# Reading the interface between a minibinder and a leucine-rich repeat protein

The target is a leucine-rich repeat domain-containing protein, possibly just one domain of it. Its site is a set of strands and flanking loops bearing hydrophobic, polar and acidic side chains. No experiment stands behind what follows: every structure and every change in binding is computed.

Target sequence: MKNLLVLIVGCLMVNQTYAQWTAVTDPNFEAFLEANGMGDGIPNNGQVLTANIENVTVLDLPSSAEVSDLTGIEDFSALEFLDFSANNVASVDLSQNTALHFTS

Starting minibinder, 68 residues: QPKTRTLNSLEEFEDYVNNMKEISPSSRRRKSMGPDYIEAVKKEEKENPEAKEKRKKRKYIVTEDDDD

A model of the two together, with the target as the first chain:
């Protein structure tokens, strides 16, 4: 069963219609994304659909989001303006976010 | 409690920046930094019209009111 399922998925991947997932390790960051239409519709599962975040160009995180870990941000490939200053993020890896004009 | 909303164009984001209130430290930062970003984007789109087309499908997730 597993090998057949993997083979079927592999064949369909050529069609480029399959969803890609972005891992989001902070449940508060995931909850914020889900509440704002950027998630996969399944709360608290540690991931969001990459297609729902790849067009986000400005992301302004309010203090109520209570984000401490921005893992997943690396897949926001169109991100140009990021503000997380009202949150408690100690460090972030933005090396993949090559479209950024501004961060705080 | 602050609310967020999704904007769908640079023009909407510019209107948001121009009309937002400076009632908290983070809203002051956004108000001061937003025009610089908008100016950079407008320059890019003048020099490269394809950039404007690429931004037509973009989302701008912004915070209303205040923060903190």
């Amino acid at each position: 069963m597993k090998n057949l399922l993997v083979l079927i998925v592999g064949c369909l991947m050529v069609n480029q219609t399959y969803a890609q997932w972005t891992a989001v390790t902070d449940p508060n960051f995931e909850a914020f994304l889900e509440a704002n239409g950027m998630g996969d519709g399944i709360p608290n599962n540690g991931q969001v659909l990459t297609a729902n975040i790849e067009n986000v160009t400005v992301l302004d995180l309010p203090s109520s989001a209570e984000v401490s870990d921005l893992t997943g941000i690396e897949d926001f490939s169109a991100l140009e303006f990021l503000d997380f200053s009202a949150n408690n993020v100690a460090s972030v890896d933005l090396s993949q976010n090559t479209a950024l004009h501004f961060t705080s | 409690q602050p609310k967020t909303r999704t904007l769908n164009s640079l023009e909407e984001f510019e209107d948001y920046v121009n009309n937002m209130k400076e009632i908290s430290p983070s809203s002051r930062r956004r108000k001061s930094m937003g025009p610089d970003y908008i100016e950079a984007v407008k320059k890019e789109e003048k020099e490269n019209p394809e950039a404007k087309e690429k931004r037509k499908k973009r989302k701008y997730i912004v915070t209303e009111d205040d923060d903190d």

The binder's second strand pairs with the target around Val58 and Asp60, while its second helix lies across target Glu80, Phe81 and Phe102. Every mutation is in the binder, and each mutant is compared with the parent sequence, the best design up to that point.

## The paired strand and the tail

With V62K, predicted affinity is far lower. Binder Val62 only grazes target Val58 and Asp60, and the mutant has no reliable pose to explain the drop. Valine's branched side chain favors strands, so its role may be structural.

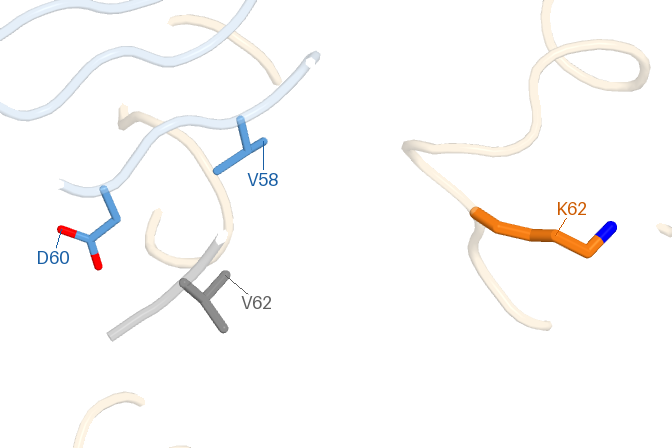
V62K overlaid on the parent's pose near target Val58 and Asp60, with the old side chain gray, the new one orange and target residues blue. In every panel, a dashed line is a polar contact in that particular model; the description keeps to bonds found in a majority of the models.

R55H + Y60F + T63I + D68H comes out far behind in the prediction. The binder loses Arg55's salt bridge to target Glu80 and Thr63's hydrogen bonds to target Asp60, and its Tyr37 loses much of its packing. Phe60 keeps the tyrosine's contacts, and His68 remains peripheral. The lost polar bonds are plausible causes, though none is tested alone.

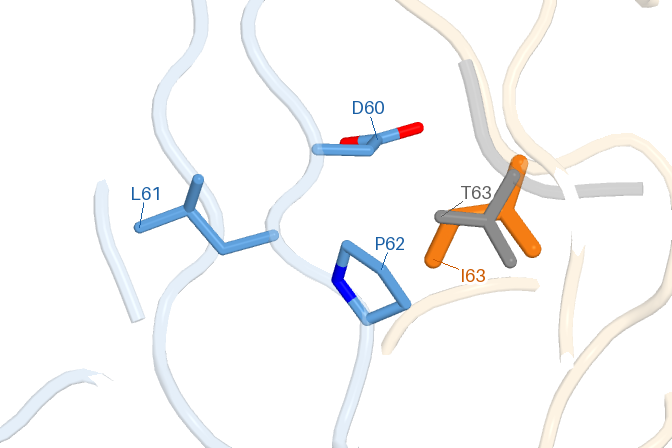
T63I beside target Asp60, Leu61 and Pro62.

D68Q leaves predicted affinity about the same. The binder's terminal aspartate just brushes target Ser63 and Ala86, and glutamine makes no lasting contact, so little seems to be at stake.

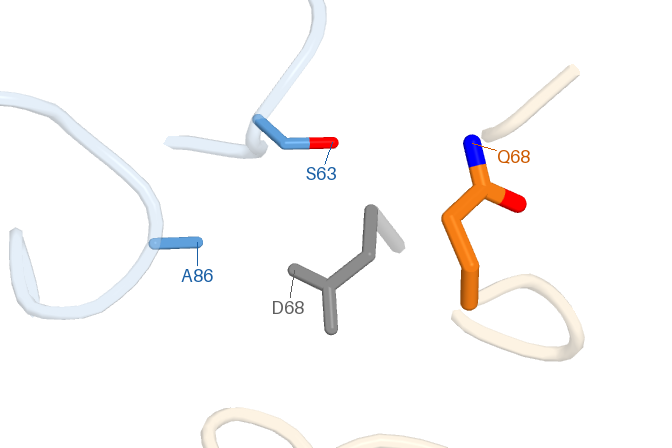
D68Q near target Ser63 and Ala86.

Predicted affinity is much lower for Y16F + Y60F + I61E + D68E, which cannot be placed with confidence. Binder Tyr16 and Asp68 are marginal contacts, but Tyr60 rests on target Thr57 and Val58, and Ile61 nestles among target Phe32, Met38 and Leu59. Putting a charge into that hydrophobic patch is a likely cost, although the other mutations may contribute.

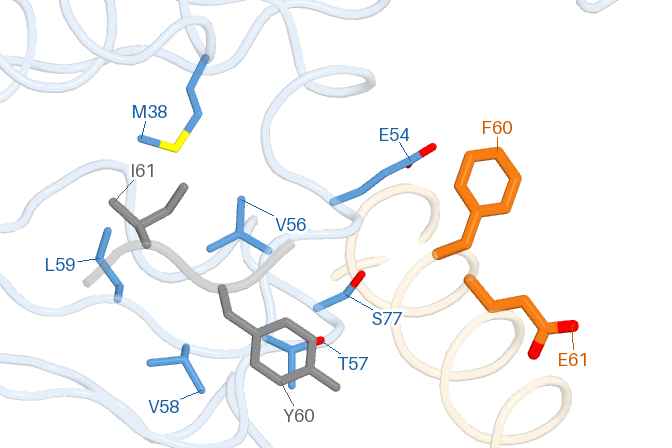
I61E and Y60F overlaid on the parent's pose, near target Met38, Thr57, Val58 and Leu59.

## The second helix and the neighboring strand

M33V comes out level in the prediction. Methionine on the binder's second helix leans on target Phe102, and valine reaches both Phe102 and Phe81. Either nonpolar side chain appears to suit this aromatic surface.

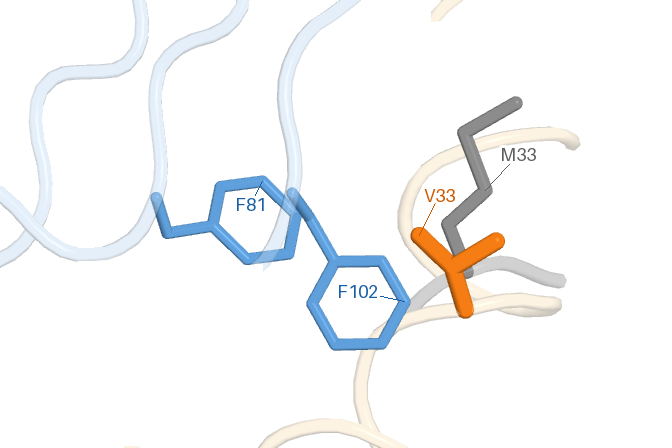
M33V against target Phe81 and Phe102.

For Y60H, predicted affinity is far lower, and no dependable pose emerges. Binder Tyr60 covers target Thr57 and Val58, which the smaller, more polar histidine may do poorly.

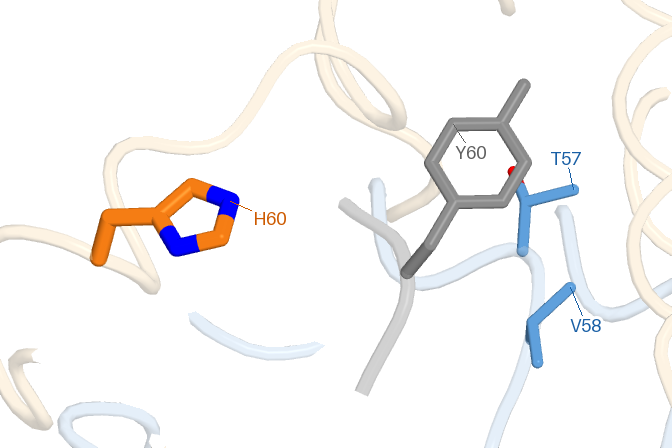
Y60H overlaid on the parent's pose beside target Thr57 and Val58.

T4I + S26I + Y37F + V62E also falls far behind in the prediction, with its placement uncertain. The mutations remove the side-chain hydroxyls of binder Thr4 and Tyr37, which hydrogen-bond to target Asn36 and Glu80 respectively, while Ser26 hardly meets the target. Position 62 again takes a charge, now close to the like-charged target Asp60, but the effects cannot be separated.

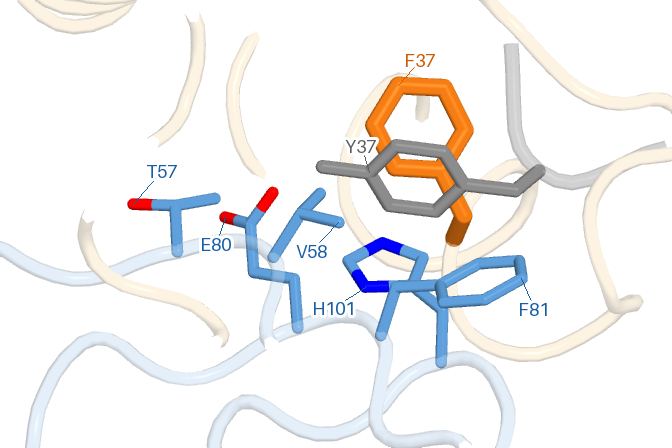
Y37F overlaid on the parent's pose among target Val58, Glu80, Phe81 and His101.

Y37F + Y60F has lower predicted affinity. Both rings keep their packing, and binder Phe37 even adds target Phe102, but the hydrogen bond to target Glu80 disappears. That suggests a tyrosine hydroxyl matters, at one position or both.

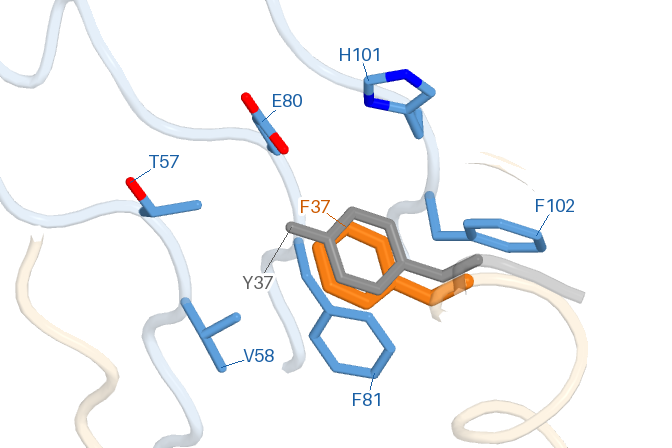
Y37F beside target Val58, Glu80, Phe81, His101 and Phe102.

## Hydrophobic patches and the loop before the strand

D36L + E39K + I61V + V62I comes out ahead in the prediction and becomes the parent sequence. Binder Asp36 has no stable partner, whereas leucine lies against target Phe102; position 39 stays off the interface. Val61 gives up target Phe32 but retains Met38, Leu59 and the backbone pairing, and Ile62 remains a light contact.

Elsewhere, binder Glu44 gains a hydrogen bond to target His101 and Lys59 one to the backbone of target Asn52, while binder Thr4 and Thr63 each lose one. The extra hydrophobic cover is an appealing explanation, but the credit belongs to the group.

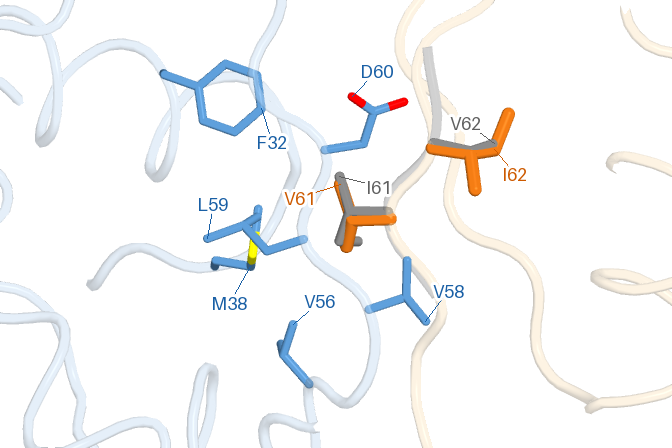
I61V and V62I near target Phe32, Met38, Val58, Leu59 and Asp60.

Predicted affinity is higher with K57G, which is carried forward. Lysine and glycine both merely skim target Asn55, so the contacts do not explain the gain. Glycine may let this binder loop turn more easily into the strand.

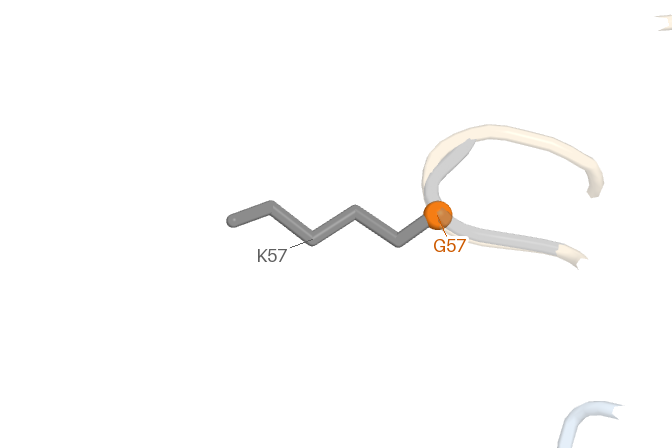
K57G, with no target residue close enough to be drawn.

Y60F + D68Q comes out behind in the prediction. Binder Phe60 still sits on target Thr57 and Val58, but Gln68 loses the contact that Asp68 now makes with target Ala86, and binder Arg58 loses its salt bridge to target Glu80. Since D68Q was neutral in an earlier parent, suspicion falls on Y60F, without proof.

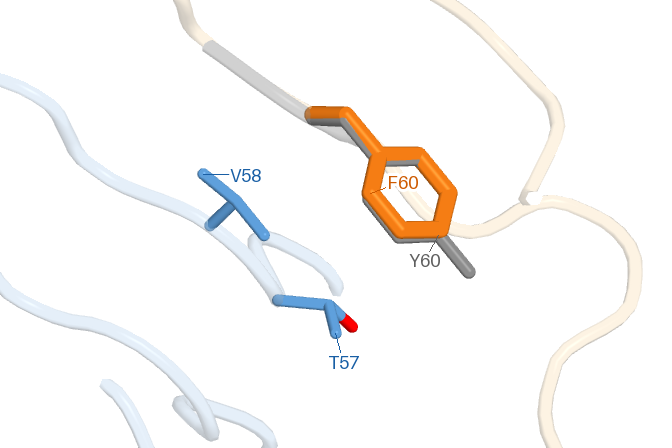
Y60F against target Thr57 and Val58.

## Charged side chains and the rim of the site

For R30K + K59R, predicted affinity is higher, and this mutant becomes the parent sequence. Binder Lys30 keeps the salt bridge to target Asp60 and releases target Asp83, which binder Arg29 takes up. Arg59 preserves the strand pairing and hydrogen-bonds to target Asn55 and the backbones of Gly37 and Asn52. Arginine's several hydrogen-bond donors plausibly suit this polar rim, though the two mutations are only seen together.

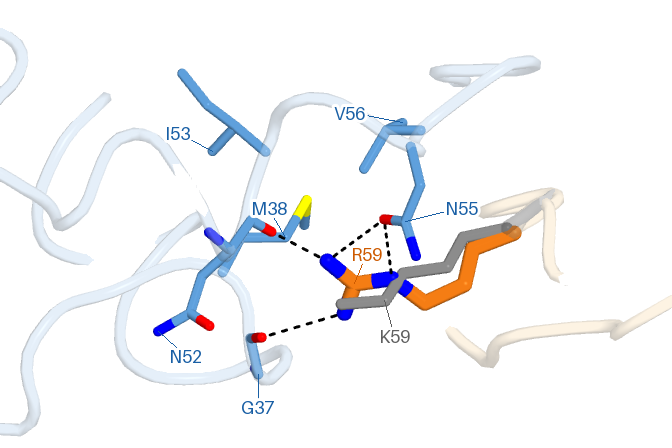
K59R among target Gly37, Asn52, Asn55 and Val56.

R29H + R55M lands far behind in the prediction. Binder His29 trades target Asp83 and Ser85 for Ser104, and Met55 cannot replace the salt bridge to target Glu80. Binder Arg58 also loses several contacts. Removing two positive charges from opposite an acidic surface probably hurts.

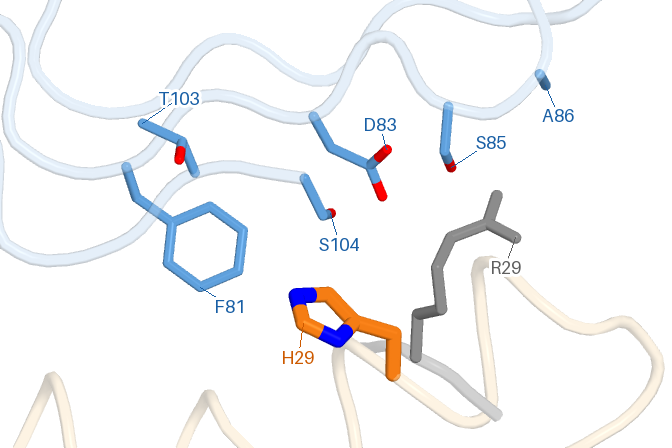
R29H near target Asp83, Ser85 and Ser104.

Predicted affinity is much lower with P2F + R29K + K30H + L36I. Binder Phe2 adds target Ser64 to its contact with Pro62, and Ile36 still meets target Phe102. However, Lys29 finds no steady partner, and His30 swaps the salt bridge with target Asp60 for a hydrogen bond to Asp83. Binder Asp66 also lets go of target Pro62 and Ser63. The added packing apparently cannot offset these losses.

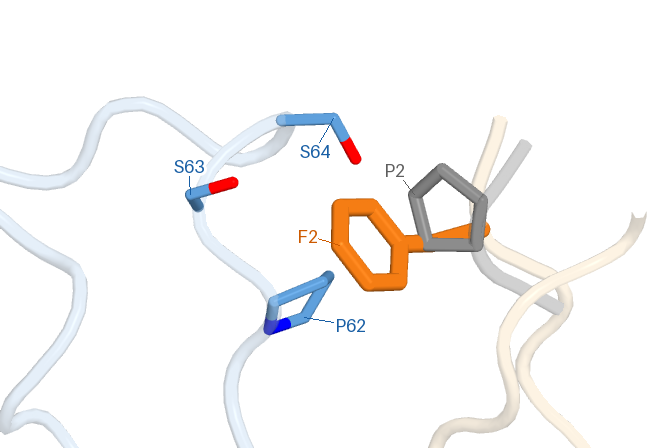
P2F beside target Pro62, Ser63 and Ser64.

F13M + R58I + Y60W + D66L trails by a wide margin in the prediction and has no trustworthy pose. Binder Phe13 and Tyr60 both press on target Val58, so its cover changes twice over. Nonpolar side chains also replace binder Arg58, which bonds to target Thr57 and Glu80, and Asp66, which bonds to target Ser63. Any of these could be responsible.

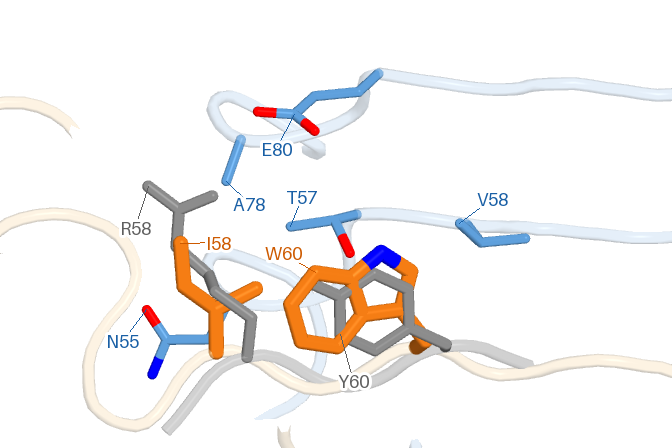
R58I and Y60W near target Asn55, Thr57, Val58, Ala78 and Glu80.

With L36I + D66Y, predicted affinity is far lower and the binding mode is unresolved. Isoleucine at binder position 36 reached target Phe102 in an earlier mutant, but it suits a helix less well than leucine. Bulky tyrosine may be unable to reproduce binder Asp66's hydrogen bonds to the side chain and backbone of target Ser63.

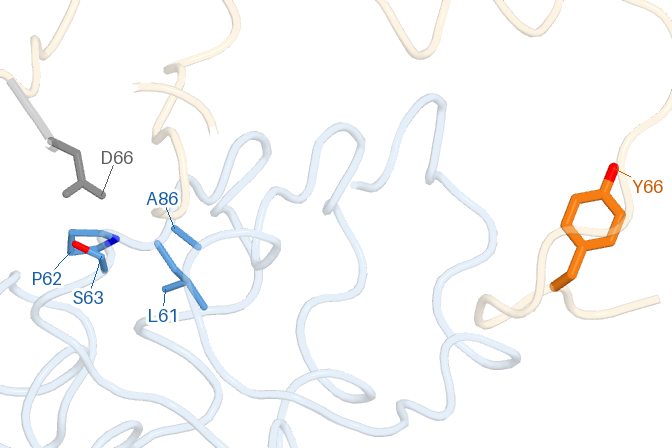
D66Y overlaid on the parent's pose near target Pro62, Ser63 and Ala86.

Y16R + Y37R + R55Y + R58K comes out far behind in the prediction, again without a credible pose. Binder Tyr16 scarcely reaches target Asp60, but Tyr37, Arg55 and Arg58 all bond to target Glu80, and Tyr37 also fits against target Phe81 and Phe102. Changing all three may dismantle that cluster.

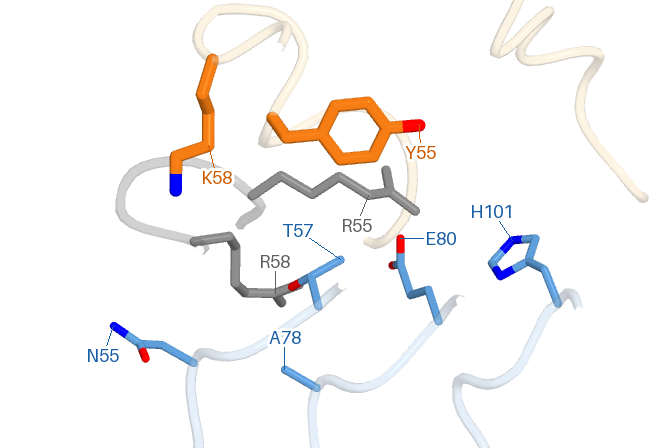
R58K and R55Y overlaid on the parent's pose near target Thr57, Ala78 and Glu80.

## What the target asks of a binder

The best design carries R30K + D36L + E39K + K57G + K59R + I61V + V62I. Its predicted affinity is far higher than that of the starting design, and its interface is modelled with confidence.

Final sequence: QPKTRTLNSLEEFEDYVNNMKEISPSSRRKKSMGPLYIKAVKKEEKENPEAKEKRKGRRYVITEDDDD

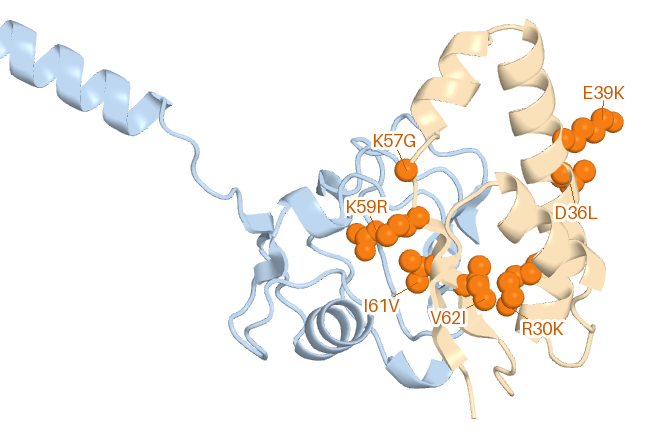
The final complex, with the target pale blue, the binder pale orange and side chains that differ from the start as orange spheres.

The predictions favor a binder strand that pairs with the target from Asn55 to Asp60, preceded by glycine at 57. Along it they favor arginine at 59 for the polar rim, tyrosine at 60 over target Thr57 and Val58, branched hydrophobic residues at 61 and 62, and threonine at 63 facing target Asp60. On the second helix, they favor methionine or valine at 33, leucine at 36 and tyrosine at 37, covering target Phe81 and Phe102.

Around this core, the better-ranked designs answer the target's acids with positive charge: binder Arg55 and Arg58 for Glu80, Lys30 for Asp60, and Arg29 for Asp83. Binder Asp66 holds the tail against target Ser63.

The predictions disfavor charges at binder positions 61 and 62, other rings at 60, large nonpolar or aromatic residues at 66, and loss of the salt bridges. Only V62K and Y60H show such a penalty on their own, so the remaining cautions are inferred from combined mutations.